Designing a minibinder against a Pseudomonas DUF4145 protein

The target is a DUF4145 domain-containing protein from Pseudomonas, and the sequence here may be one domain of it. Its site is mostly helical, with nonpolar side chains lying among acidic and basic ones.

Target sequence: MKIDHWHSDYGDVDPELYPPRISRKAPDWLWNLPSDWWSLMREIYGALHANSRRLAVMGSRTVIDLYLTEAVGNGGSFKERLDRLVSSGQLAPDDRSTLNAALEAGNAAAHRGHTPNASDLSAVMDIVEHLLHKFVLKRRADSLQKNIPARNHK

Starting binder, 93 residues: GDDDDDDDDDEAKFLKRFAKRLARHMARNGNLDPETTKKYDELLAAAAILDDDDEEAFDDFFDLLDDVFSDLLSKDSKFTISLFAELVSFYAQ

Backbone model:
């Protein structure tokens, strides 16, 4: 088989060096996140721009961890908290499966050398943005409901 | 052992220093419980053996780093995010 053409790695490296458009533009509503969360999202987009998929995955896991703490508390493992998110109807089972496959949120990703491909990472980012968008909308709704103590988040 | 540095590339050197700074920061800023201290010690040990000829060593290091980040995030999210930003800055060069 004459596949002298370099595998995706080489041929794709040229397209990856001219980054195709996973063109992931930060949505405007991200500005309404807590400042720590916004800073982290900015770095995740930076990692994507630099084609550092390992760091984008790591950042995505980190911001999901922040979300999980707010949504279901900090008890239990990352995996257990994701499962609670599904049980409460806040994450679709298919999205849970996507996160598990791409983030290796569980155990037996025995060989860590697996970096998700661009399509899987794009799906992860869609899920992350969806979760964070719901978080922003919930905070806005809570604020409109006469949040008298108006806990200010700094 | 200092000759290990001759086999290291910029990545291994960076991650070794990165791990040392992280562990030193945590030792200065808190009495960590024994389980957390063990995680940082394991991370340092993994960093010490990083070598460009041993891709499994890098994989093991990043697995430990993920675990450390998850733990550290609950204790000091601003510092954890700053460490992530430092990683992104290095790999974006």
């Amino acid at each position: 088989m004459k596949i002298d053409h370099w595998h995706s790695d080489y041929g794709d490296v040229d397209p990856e060096l001219y980054p195709p458009r996973i063109s992931r533009k930060a949505p405007d509503w991200l500005w309404n996140l807590p400042s720590d969360w916004w800073s982290l999202m900015r770095e995740i987009y930076g990692a994507l721009h630099a084609n550092s998929r390992r760091l984008a995955v790591m950042g995505s896991r980190t911001v999901i961890d922040l979300y999980l703490t707010e949504a279901v508390g900090n008890g239990g493992s990352f995996k257990e908290r994701l499962d609670r998110l599904v049980s409460s109807g806040q994450l679709a089972p298919d999205d849970r499966s996507t996160l598990n496959a791409a983030l290796e949120a569980g155990n037996a990703a025995a060989h860590r050398g697996h970096t998700p491909n661009a399509s899987d990472l794009s799906a992860v980012m869609d899920i992350v943005e969806h979760l964070l968008h719901k978080f922003v909308l919930k905070r806005r709704a809570d604020s409109l409901q006469k949040n008298i103590p108006a806990r200010n988040h700094k | 052992g200092d000759d290990d540095d001759d086999d290291d590339d910029d990545e291994a050197k960076f991650l070794k220093r990165f791990a040392k700074r992280l562990a030193r920061h945590m030792a200065r800023n808190g009495n960590l419980d024994p389980e957390t201290t063990k995680k940082y010690d394991e991370l340092l040990a993994a960093a010490a053996i990083l070598d460009d000829d041993d891709e499994e060593a890098f994989d093991d290091f990043f697995d430990l780093l993920d675990d450390v980040f998850s733990d550290l995030l609950s204790k000091d999210s601003k510092f954890t995010i700053s460490l992530f930003a430092e990683l992104v800055s290095f790999y974006a060069q």

The binder meets the site with its third and fourth helices. All structures and outcomes here are computed, and none has been tested in the laboratory. Each mutant makes one or more swaps in the working design, the best binder so far, and the swaps carry forward only where stated.

What happens when the binder's fourth helix takes Ser77 to Pro, Lys78 to Tyr and Ile81 to Leu? Ser77 grazes target Asp36 and Leu66, Lys78 rests on Asp36, and Ile81 lies against target Asp36 and Leu40.

Prediction: The mutant ranks far lower. Tyr78 and Leu81 keep the old partners, while Pro77 has none. Proline may disturb the helix, but the three effects cannot be separated.

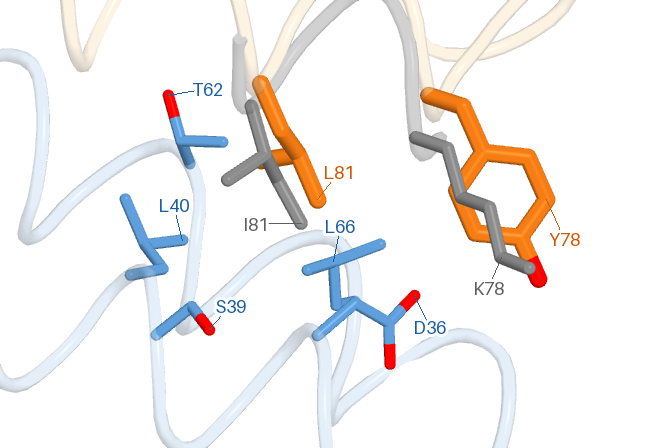
Ile81 to Leu and Lys78 to Tyr, with old side chains gray, new ones orange, and target residues including Asp36 and Leu40 blue. Dashes in these pictures mark polar contacts in a single prediction; the text goes by what most predictions agree on, which may be fewer bonds.

In the third helix, Phe62 leans on target Arg54. How does Phe62 to Ala fare?

Prediction: It is a poorer predicted binder. Alanine touches target Trp6 and Arg54, but a methyl group probably covers less of the surface than the ring does.

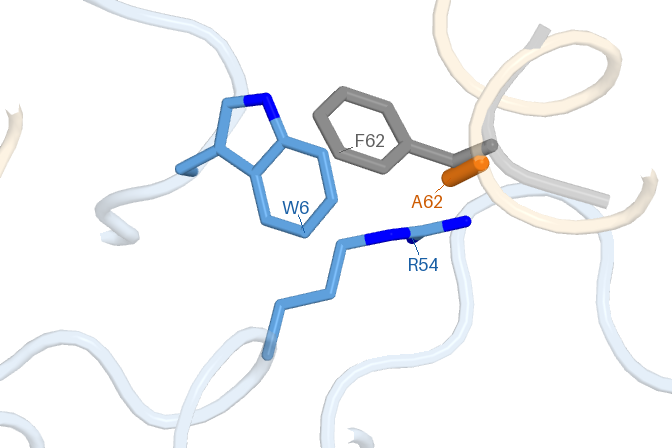
Phe62 to Ala beside target Trp6 and Arg54.

What does Tyr91 to Ala do, in the fourth helix where the tyrosine lies against target Leu55?

Prediction: Predicted binding is stronger, and this becomes the working design. Ala91 only brushes target Met1, Ala50, Ser52 and Leu55, but the binder shifts and its Phe62 gains target Met58. Removing the ring may let the helices settle more comfortably.

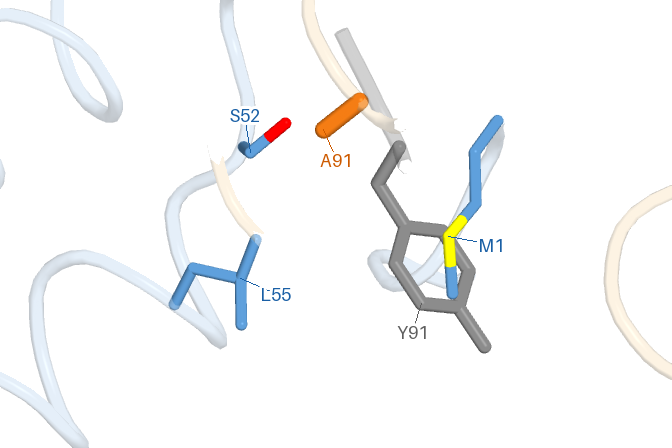
Tyr91 to Ala near target Met1, Ser52 and Leu55.

Ala85, in the fourth helix, sits against target Glu43. What follows from Ala85 to Asp?

Prediction: The mutant ranks lower, although binder Asp66 gains target Met58. Asp85 brings a negative charge close to Glu43, so repulsion and added bulk may both contribute.

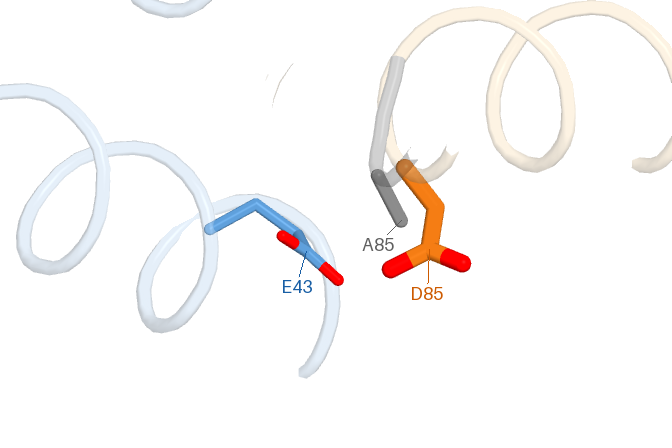
Ala85 to Asp beside target Glu43.

How do Asp59 to His, Phe62 to Ile and Ile81 to Phe work together? Asp59 forms a salt bridge from the third helix to target Arg54, Phe62 meets target Ile3, Arg54 and Met58, and Ile81 meets target Asp36 and Leu40.

Prediction: Predicted binding is much weaker. The binder moves, His59 has no lasting contact, and Ile62 only skims Arg54, while Phe81 adds target Leu66. The loosened hold on Arg54 is a plausible cause, though no swap is isolated.

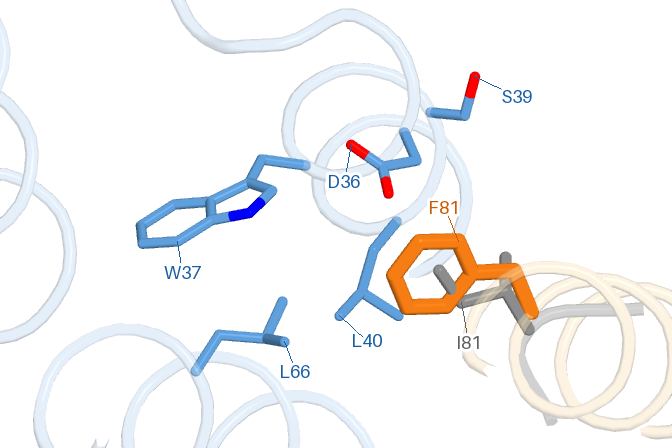
Ile81 to Phe among target Asp36, Leu40 and Leu66.

What about Phe62 to Trp, Phe84 to Leu and Phe90 to Val? Phe62 touches target Ile3, Arg54 and Met58. In the fourth helix, Phe84 nestles among target Leu40, Glu43, Ile44, Leu55, Met58 and Gly59, and Phe90 grazes target Met1.

Prediction: This is a far poorer predicted binder. Trp62 keeps only Arg54, Leu84 only Met58, and Val90 nothing steady, though the binder shifts and its Val88 gains Leu55. Leucine may underfill the pocket around position 84, but the other swaps could share the blame.

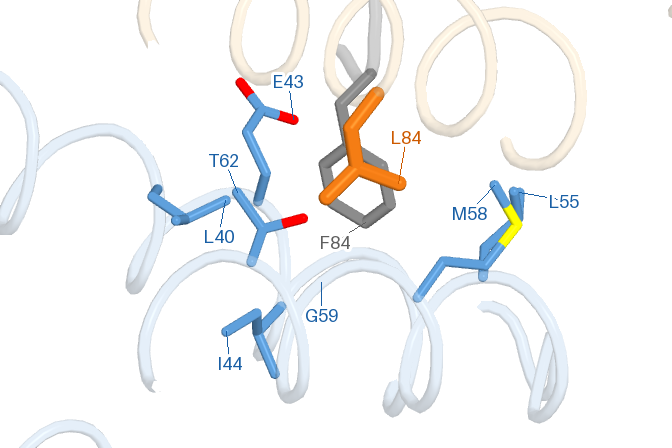
Phe84 to Leu among target Leu40, Ile44, Leu55 and Met58.

What does Ala85 to Arg do, at the position resting on target Glu43?

Prediction: Predicted binding is weaker. Arg85 makes a salt bridge with Glu43 and a hydrogen bond to target Ser39, yet binder Leu73 loses target Leu66. Making room for a long side chain may cost more than the charge pairing returns.

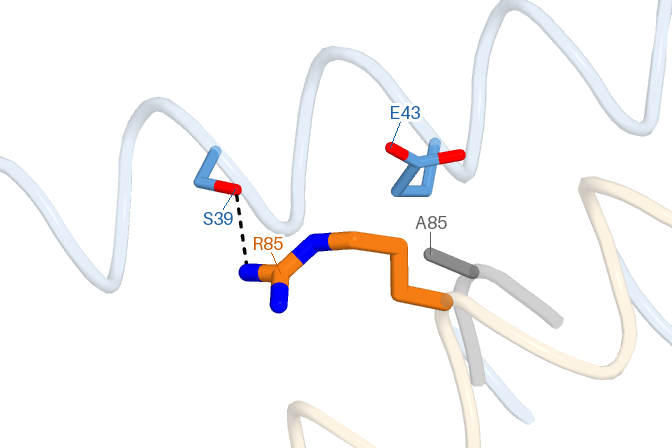
Ala85 to Arg with target Ser39 and Glu43.

What comes of His25 to Phe, Phe58 to Ile and Asp66 to Gln? His25, in the first helix, has no regular target partner. In the third, Phe58 touches target His5 and Asp66 forms a salt bridge with target Arg61.

Prediction: The mutant ranks higher, and all three swaps join the working design. Phe25 stays off the target, Ile58 lies on target Arg54, and Gln66 rests on target Met58 and Arg61 without the salt bridge. The binder shifts, and its Glu55 forms a salt bridge with Arg54. A better seated third helix may explain the gain, but no single swap can take credit.

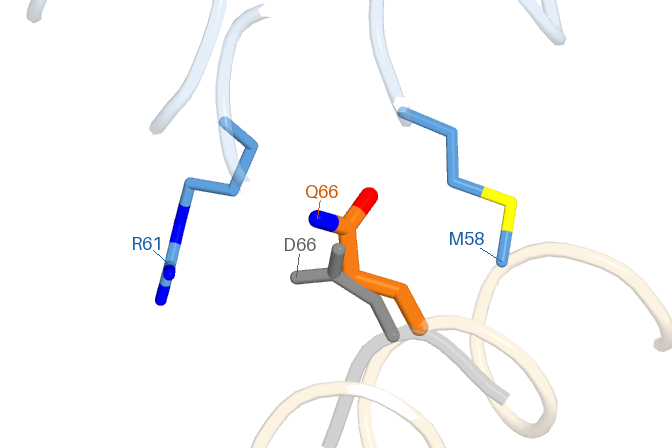
Asp66 to Gln beside target Met58 and Arg61.

Gln66 contacts target Met58 and Arg61, while in the fourth helix Leu87 covers target Leu55 and Met58, and Val88 meets target Glu43, Gly46 and Ala47. How do Gln66 to Tyr, Leu87 to Ile and Val88 to Phe fare?

Prediction: They give a much poorer predicted binder. Tyr66 touches target Met58 and Gly106, Ile87 comes away, and Phe88 meets Glu43 and Leu55. The binder repositions, bringing in its Glu11, Phe14 and Phe18, while its Glu55 and Ile58 lose target Arg54 and its Phe62 loses Met58. The new rings may be too large for the earlier arrangement.

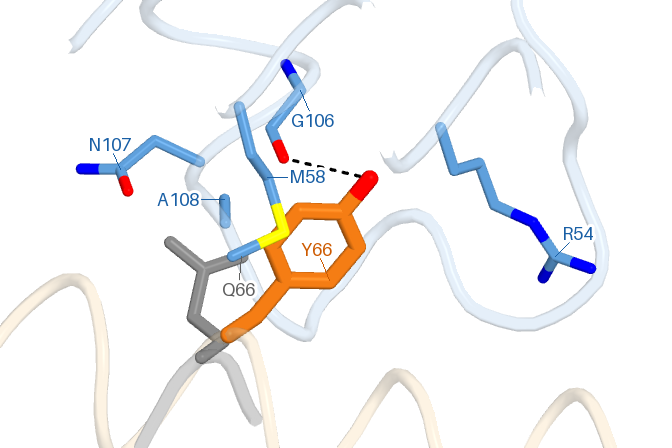
Gln66 to Tyr near target Met58 and Gly106, with the old binder laid onto the new pose.

Asp63, in the third helix, lightly touches target Asn107 and His111. Does Asp63 to Ser matter?

Prediction: Predicted binding is about the same. Ser63 makes no lasting contact, suggesting that those light touches contribute little.

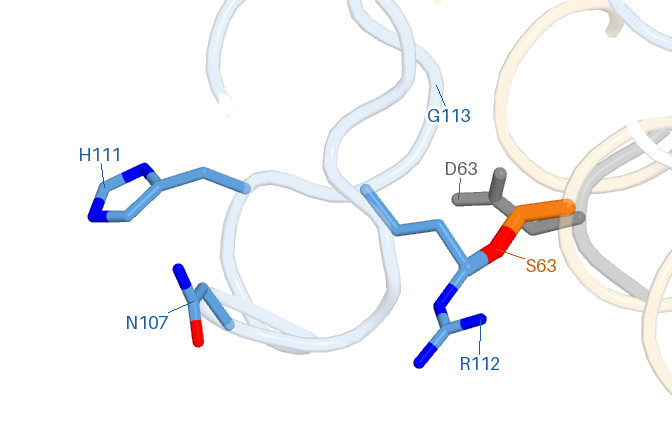
Asp63 to Ser near target Asn107 and His111.

What happens with Asp59 to Glu, Ile81 to Ala and Phe84 to Leu? Asp59 pairs with target Arg54, Ile81 covers target Asp36, Ser39 and Leu40, and Phe84 occupies the pocket that includes target Leu40, Leu55 and Met58.

Prediction: The mutant ranks far lower. Glu59 keeps the salt bridge, but Ala81 loses contact and Leu84 only skims the pocket. Binder Ile58 also loses Arg54, and binder Phe62 loses Leu55. Reduced nonpolar packing from the fourth helix seems the likeliest cause.

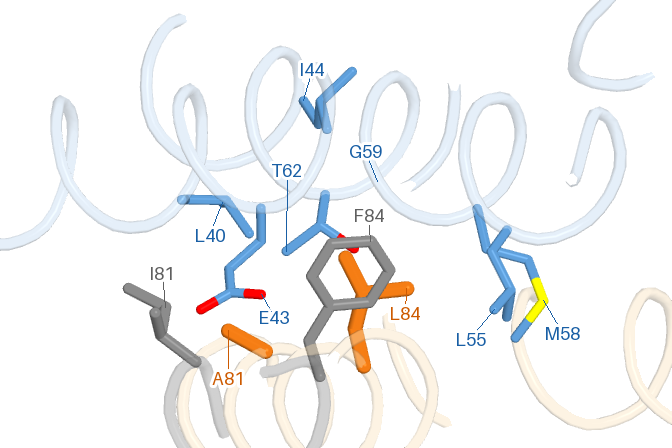
Phe84 to Leu and Ile81 to Ala with target Leu40, Ile44, Leu55 and Met58.

How does Asp63 to Gln fare, where the aspartate brushes target Asn107 and His111?

Prediction: The ranking is essentially unchanged. Gln63 just reaches target Ala105 and His111, which fits a tolerant position at the rim.

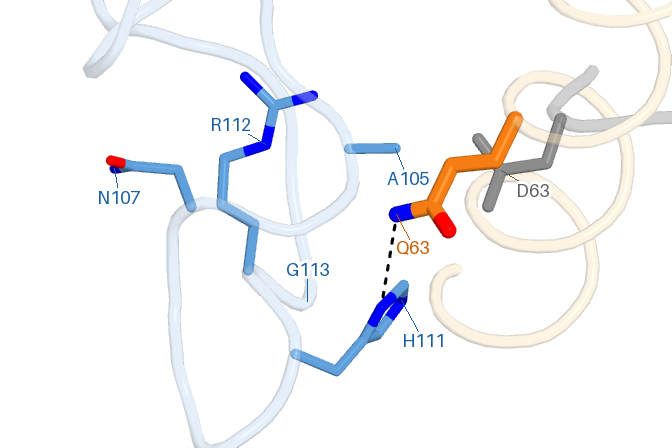
Asp63 to Gln near target Ala105, Asn107 and His111.

Ala91 grazes target Ala50, Ser52 and Leu55. What does Ala91 to Phe do?

Prediction: Predicted binding is much weaker. Phe91 presses on Leu55, as the original tyrosine does in the starting binder. A ring here probably hinders the fit of the rest of the interface.

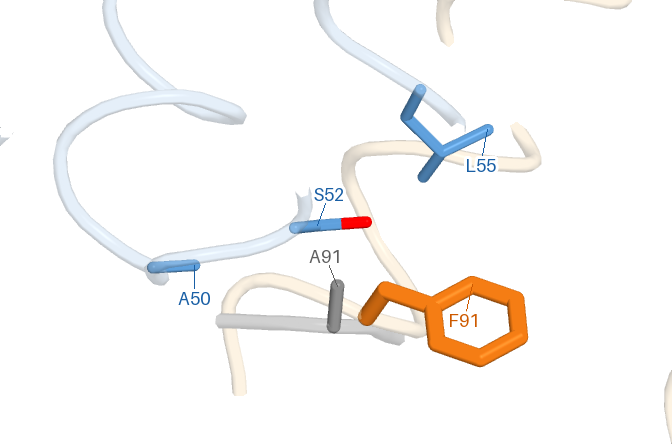
Ala91 to Phe beside target Ala50, Ser52 and Leu55.

What follows from Phe69 to Leu, where the third helix lays a ring on target Met58?

Prediction: It is a poorer predicted binder. Leu69 still touches Met58, but binder Leu87 no longer does, and binder Glu55 loses its salt bridge to target Arg54. The ring may help organize the packing around the methionine.

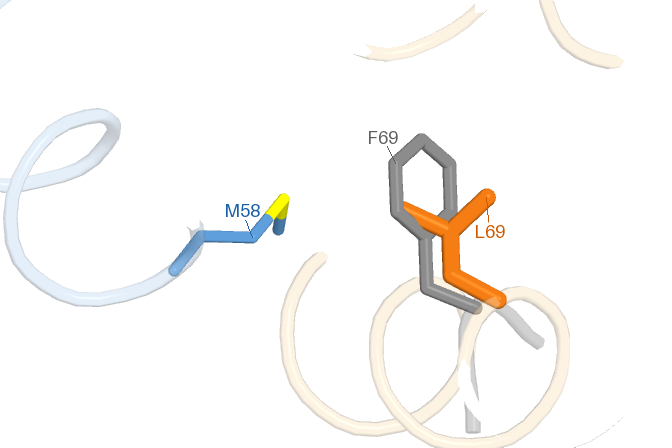
Phe69 to Leu against target Met58.

What about Ala85 to Val, where the alanine touches target Glu43?

Prediction: This mutant ranks lower. Val85 keeps the same partner, so the contacts offer no explanation. With acidic, basic and nonpolar replacements all trailing alanine, limited room is a reasonable inference.

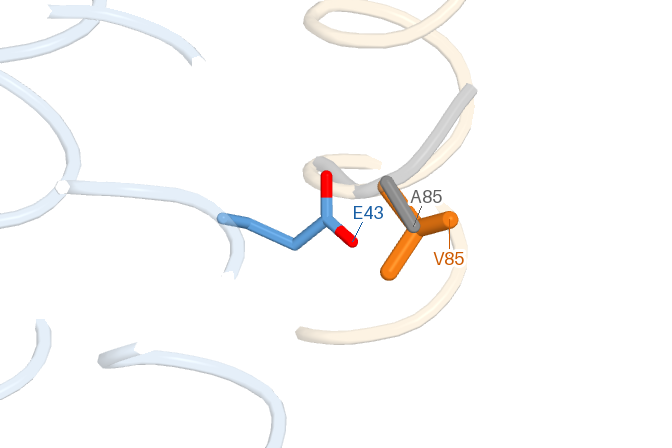
Ala85 to Val beside target Glu43.

Glu56, in the third helix, has no lasting contact with the target. What does Glu56 to Phe change?

Prediction: Predicted binding stays roughly level. Phe56 skims target Arg112, probably too lightly to help, and binder Glu55 loses its salt bridge to target Arg54 at no evident net cost.

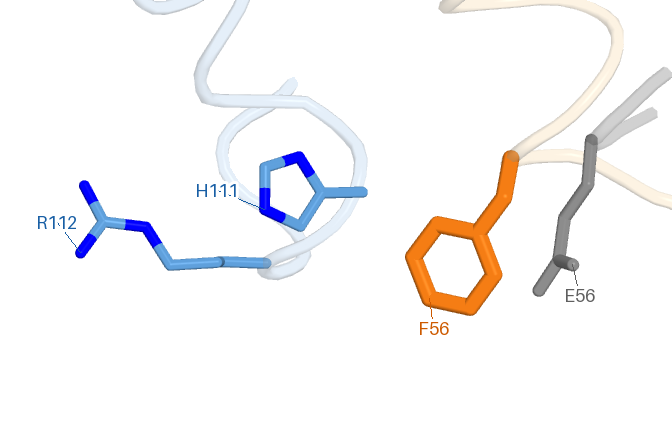
Glu56 to Phe near target His111 and Arg112.

How do Asp60 to Ser, Ser70 to Glu and Ala91 to Phe combine? The old contacts are all faint: Asp60 and Ser70, in the third helix, with target His111 and Arg61 respectively, and Ala91 with target Ala50, Ser52 and Leu55.

Prediction: The combination ranks lower. Ser60 has no partner, Glu70 forms a salt bridge with Arg61, Phe91 meets target Trp6 and Leu55, and binder Glu55 loses target Arg54. The drop is smaller than with Phe91 alone, so the other swaps may partly offset the ring.

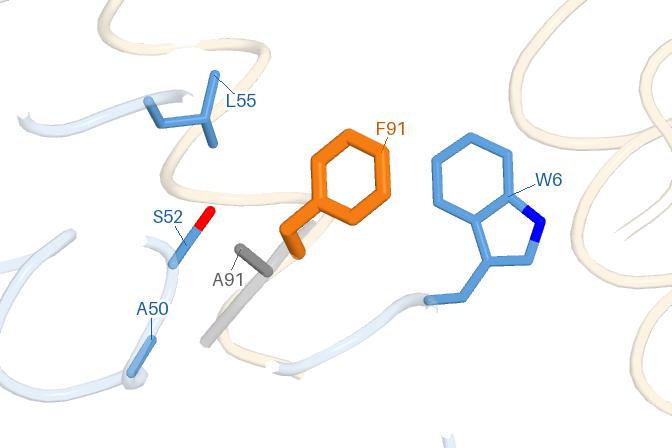
Ala91 to Phe with target Trp6, Ala50, Ser52 and Leu55.

What comes of Val68 to Ile, Phe69 to His and Ser77 to Pro? Val68, in the third helix, has no regular target partner, Phe69 rests on target Met58, and Ser77 hydrogen bonds to target Asp36.

Prediction: Predicted binding is far weaker. Ile68 stays off the target, His69 keeps Met58 and adds a hydrogen bond to target Thr62, and Pro77 loses Asp36. A more polar ring on the methionine and a proline in the helix could each contribute.

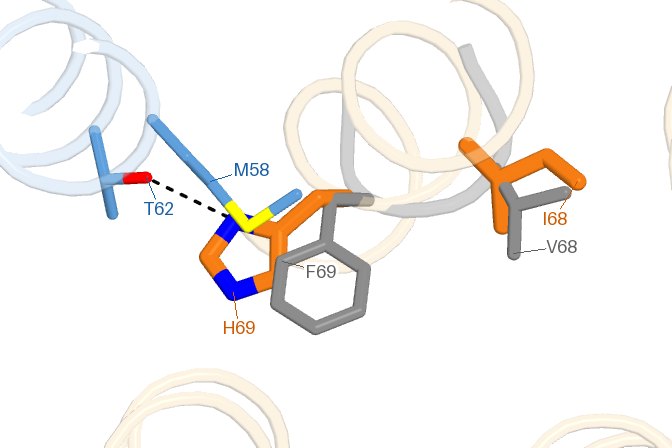
Phe69 to His and Val68 to Ile near target Met58 and Thr62.

The best design overall carries His25 to Phe, Phe58 to Ile, Asp66 to Gln and Tyr91 to Ala. It ranks far higher than the start, and its interface is predicted with confidence.

Final sequence: GDDDDDDDDDEAKFLKRFAKRLARFMARNGNLDPETTKKYDELLAAAAILDDDDEEAIDDFFDLLQDVFSDLLSKDSKFTISLFAELVSFAAQ

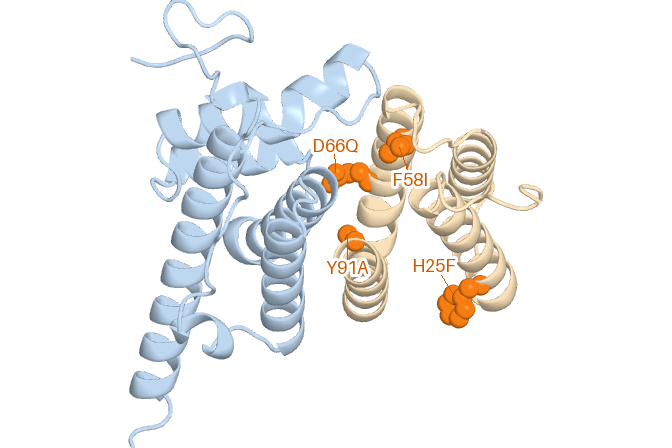
The final complex, with the target pale blue, the binder pale orange, and side chains that differ from the start as orange spheres.

Against this target, the predictions favor a nonpolar core built from two binder helices. Phe84 fills the pocket lined by target Leu40, Ile44, Leu55 and Met58, supported by binder Leu65, Leu73, Ile81, Leu87 and Val88. Mutants altering positions 81, 84, 87 or 88 rank far lower, though each carries several swaps. Single swaps favor phenylalanine over alanine at binder position 62 and over leucine at 69, both beside target Met58.

Around that core, the favored design offers target Arg54 the acidic Glu55 and Asp59 along with Ile58, lays Gln66 against target Arg61, and hydrogen bonds Ser77 to target Asp36. Binder positions 56 and 63 tolerate the swaps tried. The predictions favor alanine at 85 and 91, and argue against larger side chains there even when they add contacts. With less certainty, they also argue against proline at 77 and a smaller side chain at 84.